# A nanobody interface with a bacterial thioesterase domain-containing protein

The target is a thioesterase domain-containing protein from bacteria.

Target sequence: MADSEQDKRDRLARQFIEALPFARALGLELTRIGEGEAEITLPWRDDLVGDPEAGVIHGGAVSALMDTCGGAAVMSHADVPAGTATLDLRLDYMRPATPGQALRAVAHCYHVTRSVAFMRAEAFDDDASRPVAAATGAFTVER

Starting nanobody (VHH), numbered sequentially along the chain: QVQLQESGGGLVQPGGSLRLSCAASGTDVGDSTMGWYRQAPGKERELVASITIASFTDYAESVEGRFTISRDNVKNTLYLQMNSLKPEDTAMYYCRDGFDSSWGQGTQVTVSS

All structures and effects described here come from computational prediction, and none has been measured in a laboratory.

## CDR1 and the adjoining loops

Round 1 introduces Thr33Lys + Ile53Lys into the starting design, and predicted binding is much weaker. In the original binder, Thr33 of CDR1 hydrogen bonds to target Glu122 through both backbone and side chain and rests against target Phe124 and Ser129. Ile53 of CDR2 lies along target Arg120, Ala121 and Glu122. The variant cannot be placed reliably, so its contacts are unknown. Although lysine could pair with Glu122, it probably cannot reproduce the short threonine's geometry, and at position 53 it brings positive charge near Arg120. The starting design remains the current lead.

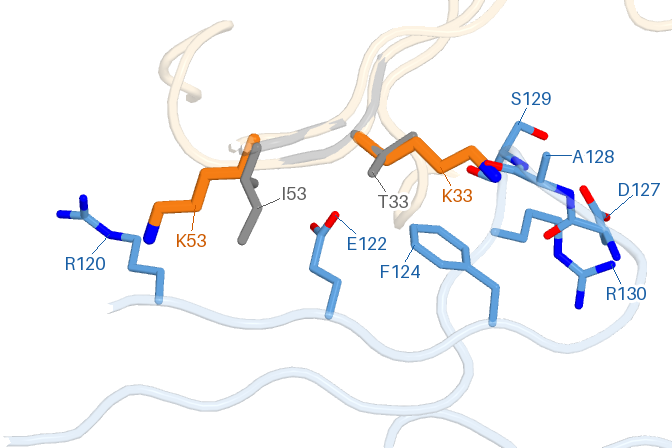
Thr33Lys + Ile53Lys is overlaid on the earlier pose, with old side chains in gray, new ones in orange and target residues, including Arg120, Glu122 and Phe124, in blue. These views use one predicted model apiece and draw its polar contacts as dashes; the discussion ignores those that don't recur across predictions.

In round 2, Asp31Gln + Thr52Ser + Gly98Ser is predicted to bind much better. Binder residue 31 exchanges a salt bridge with target Arg120 for packing against it. In CDR2, Ser52 keeps the threonine's contact with target Val106 but releases target Phe124. That ring now meets Ser98 of CDR3, where glycine only grazed the target's Ser129 to Pro131 loop. Elsewhere in the binder, Ser55 gains hydrogen bonds to target Glu37, Phe56 reaches target Ile33, and framework Tyr37 loses its hydrogen bond to target Ser129. The loops may be settling into a better fit, though no single replacement can be credited. All three are carried forward as the current lead.

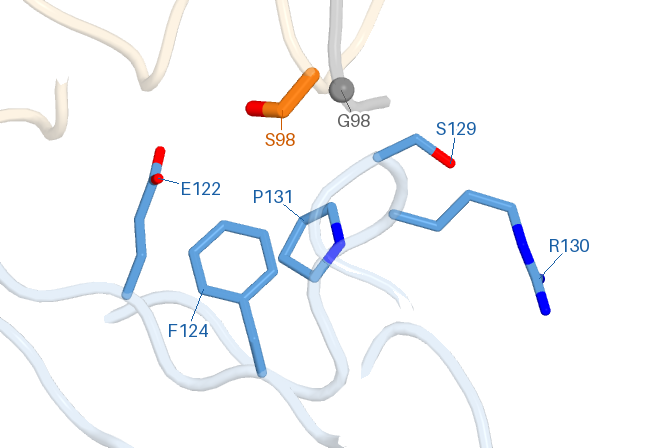
Gly98Ser is shown with target Glu122, Phe124, Ser129, Arg130 and Pro131.

Round 3 makes Thr33Asn + Ser52Phe + Ser98Val, which is computed to be strongly unfavorable. The current lead uses these small hydroxyl-bearing residues to hydrogen bond with target Glu122 and to fit against target Val106 and Phe124. No dependable complex emerges for the variant. Crowding by the larger side chains and disruption of the Thr33 hydrogen bonds are both plausible causes.

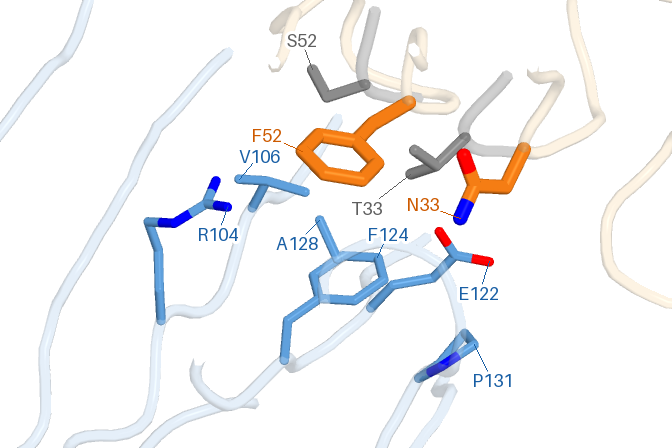
Ser52Phe and Thr33Asn appear among target residues including Arg104, Val106, Glu122 and Phe124.

## The CDR2 face and binder position 99

With Phe56Trp + Ser98Thr + Phe99Tyr in round 4, the nanobody is predicted to bind much more weakly. Its Phe56 covers a patch formed by target Arg32, Ile33, Glu37, Ala38, Glu39 and Val106, and tryptophan retains all of these except Val106. Binder Thr98 only brushes target Phe124 and its surroundings. Binder Tyr99 keeps the phenylalanine's contacts with target Met94, Glu122 and Pro131, adding Ala134 and a hydrogen bond to Glu122. Meanwhile, binder Ser52 parts from target Val106 and binder Ser55 no longer hydrogen bonds to target Glu37. The local gains at position 99 appear to be outweighed by poorer seating elsewhere.

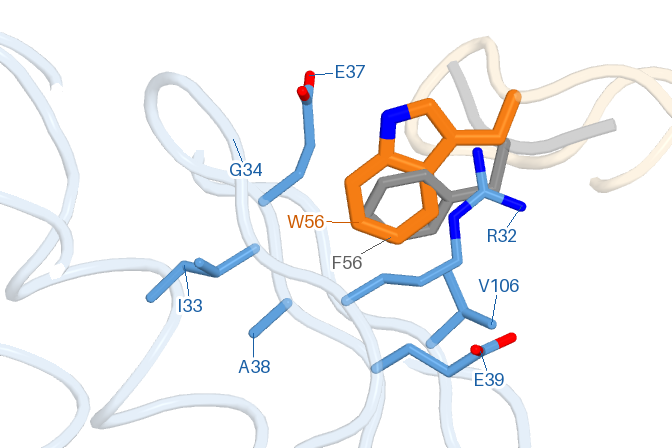
Phe56Trp is shown beside target Arg32, Ile33, Glu37, Ala38, Glu39 and Val106.

Round 5 tests Phe56Val + Thr57Ala, and predicted binding is far weaker than for the current lead. The replacements affect the CDR2 ring and its neighbor, whose backbone hydrogen bonds to target Arg32. The variant's position on the target is uncertain. Alanine could keep a backbone bond, whereas valine is unlikely to span the ring's patch, so position 56 is the likelier cause, although the pair does not establish this.

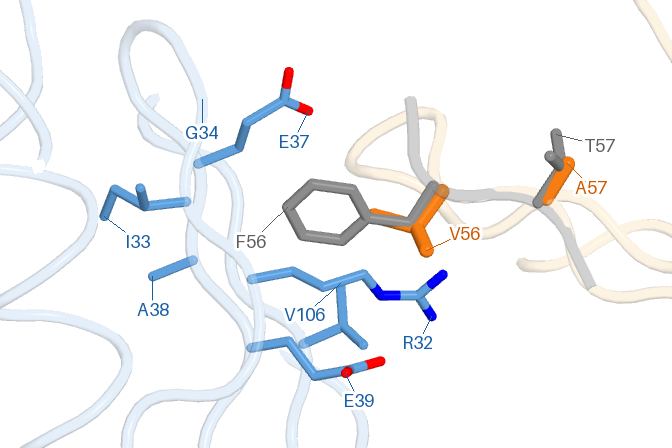
Phe56Val + Thr57Ala is superimposed on the earlier pose near target Arg32, Glu37, Glu39 and Val106.

The round 6 pair, Ile53Tyr + Phe56Gln, is predicted to bind much worse. In the current lead, Ile53 contacts target Val106 and the Arg120 to Glu122 strand, while Phe56 covers the adjoining patch. The new contacts cannot be modelled with confidence. Tyrosine may be too bulky for the first site, and flexible, polar glutamine is probably a poor substitute for a flat ring at the second.

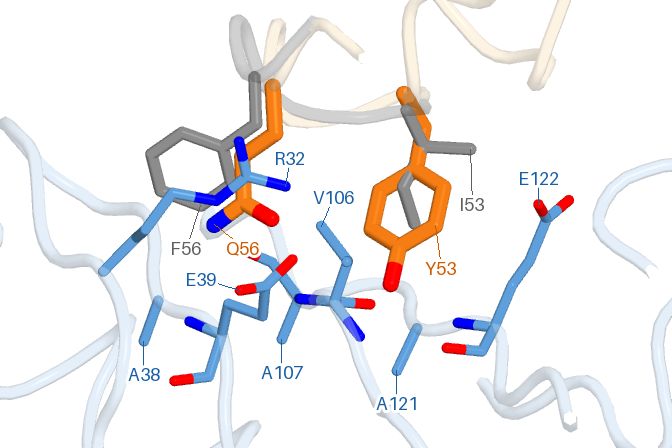
Ile53Tyr + Phe56Gln is laid onto the earlier pose with target Arg32, Glu39, Val106 and Glu122.

Round 7 combines Thr33Asn + Phe99Lys and gives much weaker predicted binding. Both original residues meet target Glu122, the threonine through hydrogen bonds and the phenylalanine through packing that extends to target Met94 and Pro131. The variant has no well-defined binding mode. Thr33Asn also occurs in round 3, which casts suspicion on it and leaves the lysine's own effect open.

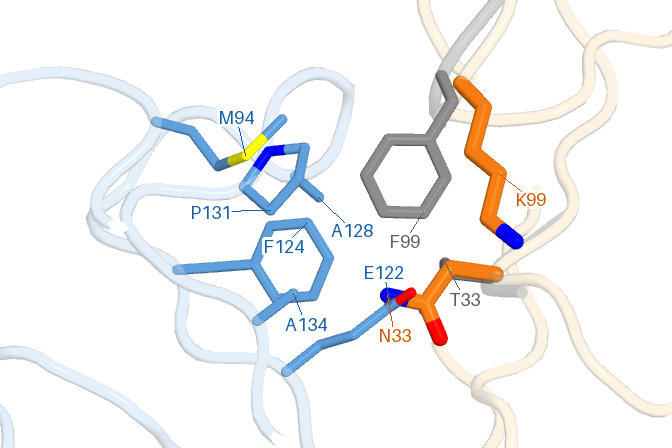
Phe99Lys and Thr33Asn are drawn on the earlier pose with target Met94, Glu122, Phe124 and Pro131.

Ala54His, the sole replacement in round 8, is computed to be highly unfavorable. The binder's alanine sits against target Glu37, and histidine here is enough to leave the whole complex uncertain. The likely reason is space, with CDR2 approaching the target's strands closely enough to admit a methyl group but not an imidazole ring.

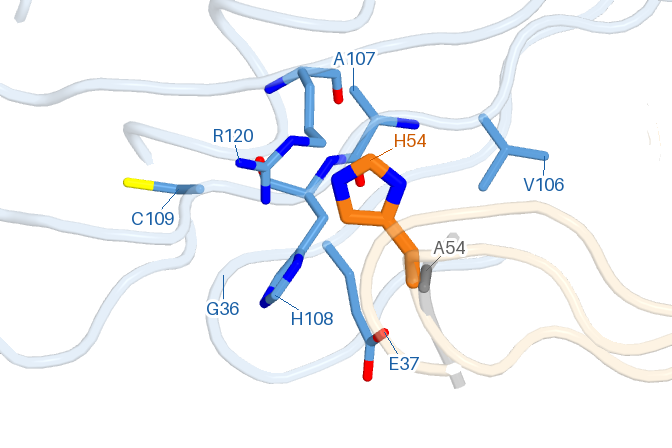
Ala54His is overlaid on the earlier pose near target Glu37, Val106, His108 and Arg120.

Round 9 brings in Thr33Tyr + Ile53Met + Asp58Leu, and the variant is predicted to bind far more weakly. Besides altering the binder's contacts around target Glu122, it removes the CDR2 salt bridge between Asp58 and target Arg32. Leucine would also relieve the aspartate's close approach to the like-charged target Glu39, but any such benefit seems insufficient. Without a trustworthy arrangement for the variant, the three effects cannot be traced.

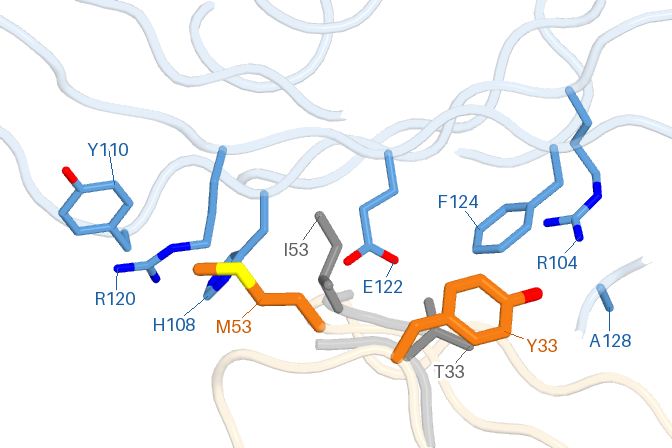
Ile53Met and Thr33Tyr are placed on the earlier pose with target His108, Arg120, Glu122 and Phe124.

## The CDR3 loop

In round 10, Asp28Thr + Ser98Gly + Asp100Ser makes predicted binding much weaker. Neither binder aspartate, in CDR1 or CDR3, touches the target consistently, whereas Ser98 lies against target Phe124. The variant cannot be positioned with any certainty. Loss of the serine's packing, perhaps with added flexibility from glycine, is the simplest inference. The round 2 design is still the current lead.

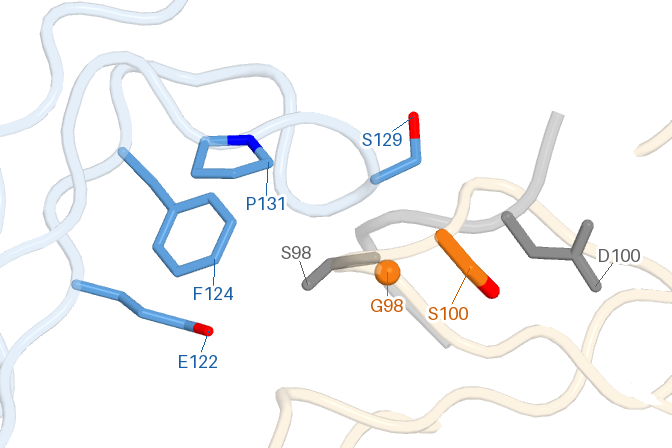
Ser98Gly and Asp100Ser are superimposed on the earlier pose with target Glu122, Phe124, Ser129 and Pro131.

Round 11 makes Phe99Arg alone, and the nanobody is predicted to bind more tightly. Aromatic packing against target Met94, Glu122 and Pro131 gives way to a salt bridge with Glu122. Binder Arg96 also gains a hydrogen bond to the backbone of target Ser129. Pairing with the glutamate's charge appears more useful than covering it with a ring. The lysine of round 7 carries the same charge, but it lacks arginine's broad hydrogen-bonding group and comes with a change at Thr33. Phe99Arg joins the current lead.

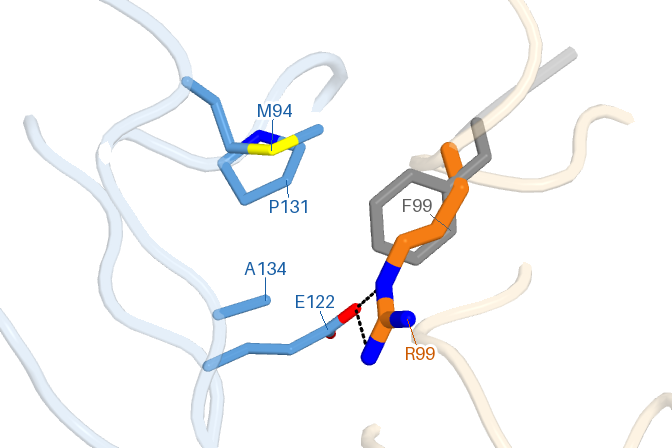
Phe99Arg is shown with target Met94, Glu122, Pro131 and Ala134.

For Asp100Ser + Ser101Gly in round 12, predicted binding is stronger. Neither position makes a lasting target contact before or after, although binder Ser98 now also rests against target Ser129. The effect is probably indirect, arising from removal of a negative charge beside binder Arg99 or from a backbone that turns more easily. The presence of Asp100Ser in round 10 as well suggests that its companions matter. Both replacements are kept in the current lead.

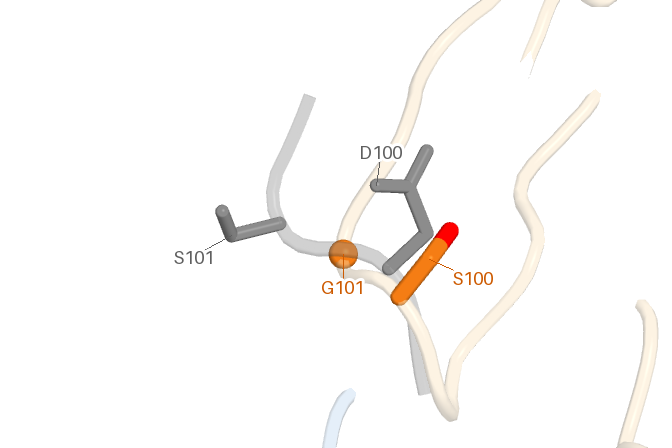
Asp100Ser + Ser101Gly is shown with no target residue near enough to be drawn.

## CDR2 and binder position 98

Round 13 applies Phe56Ile + Ser98Gly, which is predicted to bind much worse than the current lead. It removes both the ring spanning the target's Arg32 to Val106 surface and the serine touching target Phe124 and Ser129. No reliable complex is obtained. Isoleucine preserves hydrophobicity without the ring's flat shape, but the glycine could equally account for the result.

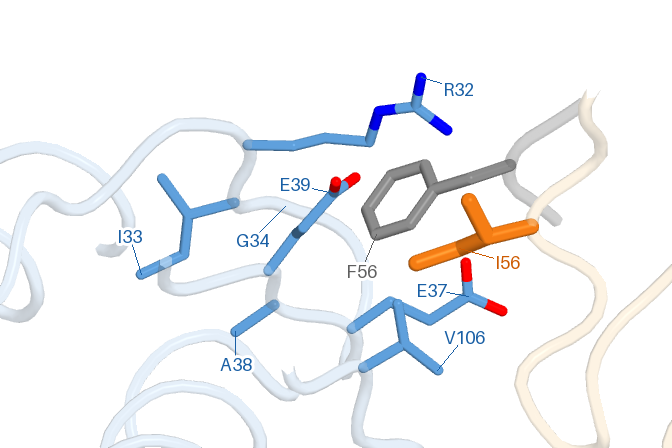
Phe56Ile appears with target Arg32, Ile33, Glu37, Ala38, Glu39 and Val106.

Ser52Arg + Asp58Phe, in round 14, is computed to be very unfavorable. In the current lead, Ser52 fits against target Val106 and Asp58 pairs with target Arg32, while the variant's contacts remain unresolved. Adding a positive charge and removing a negative one probably suits this region poorly, given the nearby target Arg32 and Arg104. Both new side chains are also much larger.

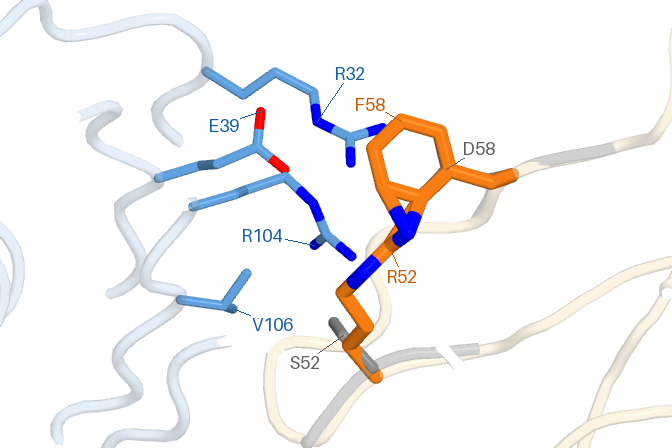
Ser52Arg + Asp58Phe is overlaid on the earlier pose with target Arg32, Glu39, Arg104 and Val106.

Round 15 changes only Ser98Asp, and the design is predicted to bind much more weakly. The serine lies against target Phe124 and Ser129, whereas the aspartate variant finds no convincing placement. A carboxylate here would probably have to shed water beside an aromatic ring, and it may also be repelled by target Glu122.

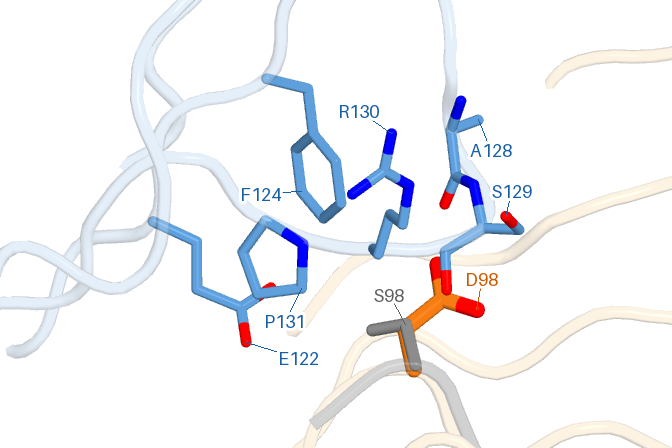
Ser98Asp is drawn on the earlier pose near target Glu122, Phe124, Ser129 and Pro131.

With Ser52Ile in round 16, predicted binding is far weaker. Isoleucine still touches target Val106, binder Ala54 gains contact with target His108, and binder Asp58 gains a salt bridge to target Arg104. These contacts do not explain the loss. A preference for a small polar residue would fit all the variants at position 52, but remains an inference.

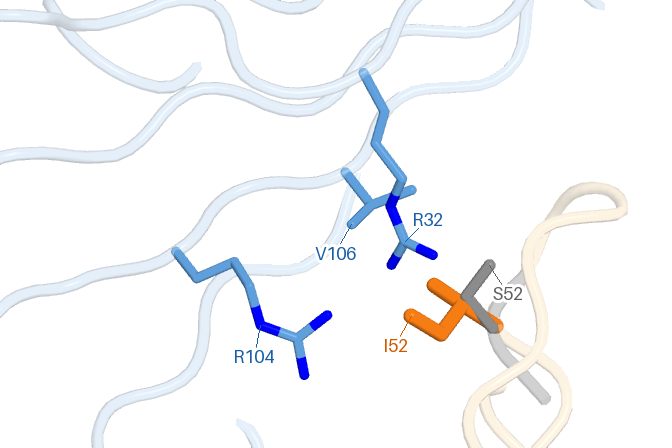
Ser52Ile is shown with target Arg32, Arg104 and Val106.

Round 17 introduces Ser55His + Phe56Gln + Asp58Leu, a combination predicted to bind much worse. The original binder residues supply hydrogen bonds to target Glu37, broad aromatic packing and the salt bridge to target Arg32. The variant's orientation is too uncertain to assign contacts, plausibly because much of the CDR2 surface is disturbed at once. The current lead is unchanged.

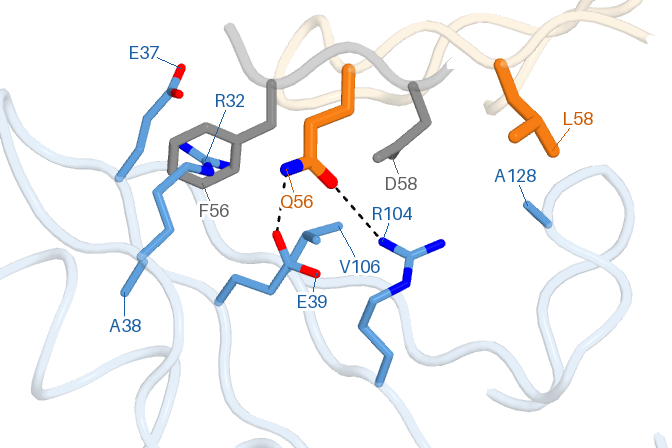
Phe56Gln and Asp58Leu are laid onto the earlier pose with target Arg32, Glu37, Glu39, Arg104 and Val106.

## The interface as a whole

The best design overall is that of round 12, carrying Asp31Gln + Thr52Ser + Gly98Ser + Phe99Arg + Asp100Ser + Ser101Gly. It is predicted to bind much more tightly than the starting nanobody, and its interface is modelled with confidence.

Final sequence: QVQLQESGGGLVQPGGSLRLSCAASGTDVGQSTMGWYRQAPGKERELVASISIASFTDYAESVEGRFTISRDNVKNTLYLQMNSLKPEDTAMYYCRDSRSGSWGQGTQVTVSS

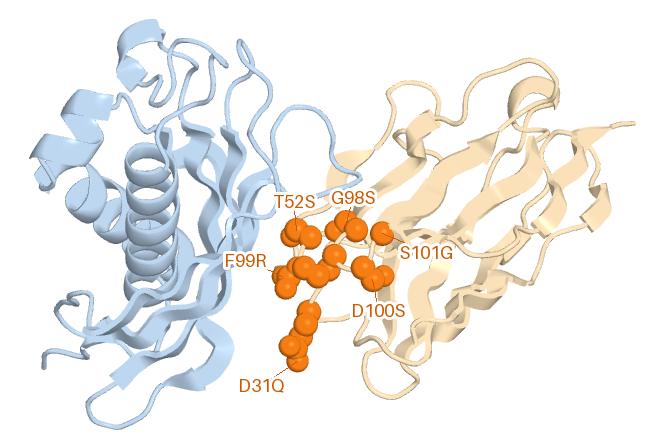
The final complex is shown with the target in pale blue, the binder in pale orange and the side chains that differ from the start as orange spheres.

The predictions favor a binder that engages two neighboring areas of the target's strands. At target Glu122, they favor hydrogen bonds from binder Thr33 and a salt bridge from Arg99, with Ile53 along the strand and Gln31 against target Arg120. Around target Arg32 and Glu37, they favor the flat ring of binder Phe56, hydrogen bonds from Ser55 and the Thr57 backbone, and the negative charge of Asp58. Of these positions, only 99 is tested by a replacement made alone.

Small side chains are favored at binder positions 52, 54 and 98, with serine against target Val106, alanine against Glu37 and serine against Phe124 and Ser129, respectively. Binder Tyr37 and Arg96 also meet that target serine, and the Ser100 and Gly101 pair appears to help indirectly. The clearest things to avoid, each computed to be strongly unfavorable alone, are added bulk at 52 or 54 and aspartate at 98. Every combination that replaces Thr33, Ile53, Phe56 or Asp58 is also predicted to bind much worse, so the predictions favor keeping them.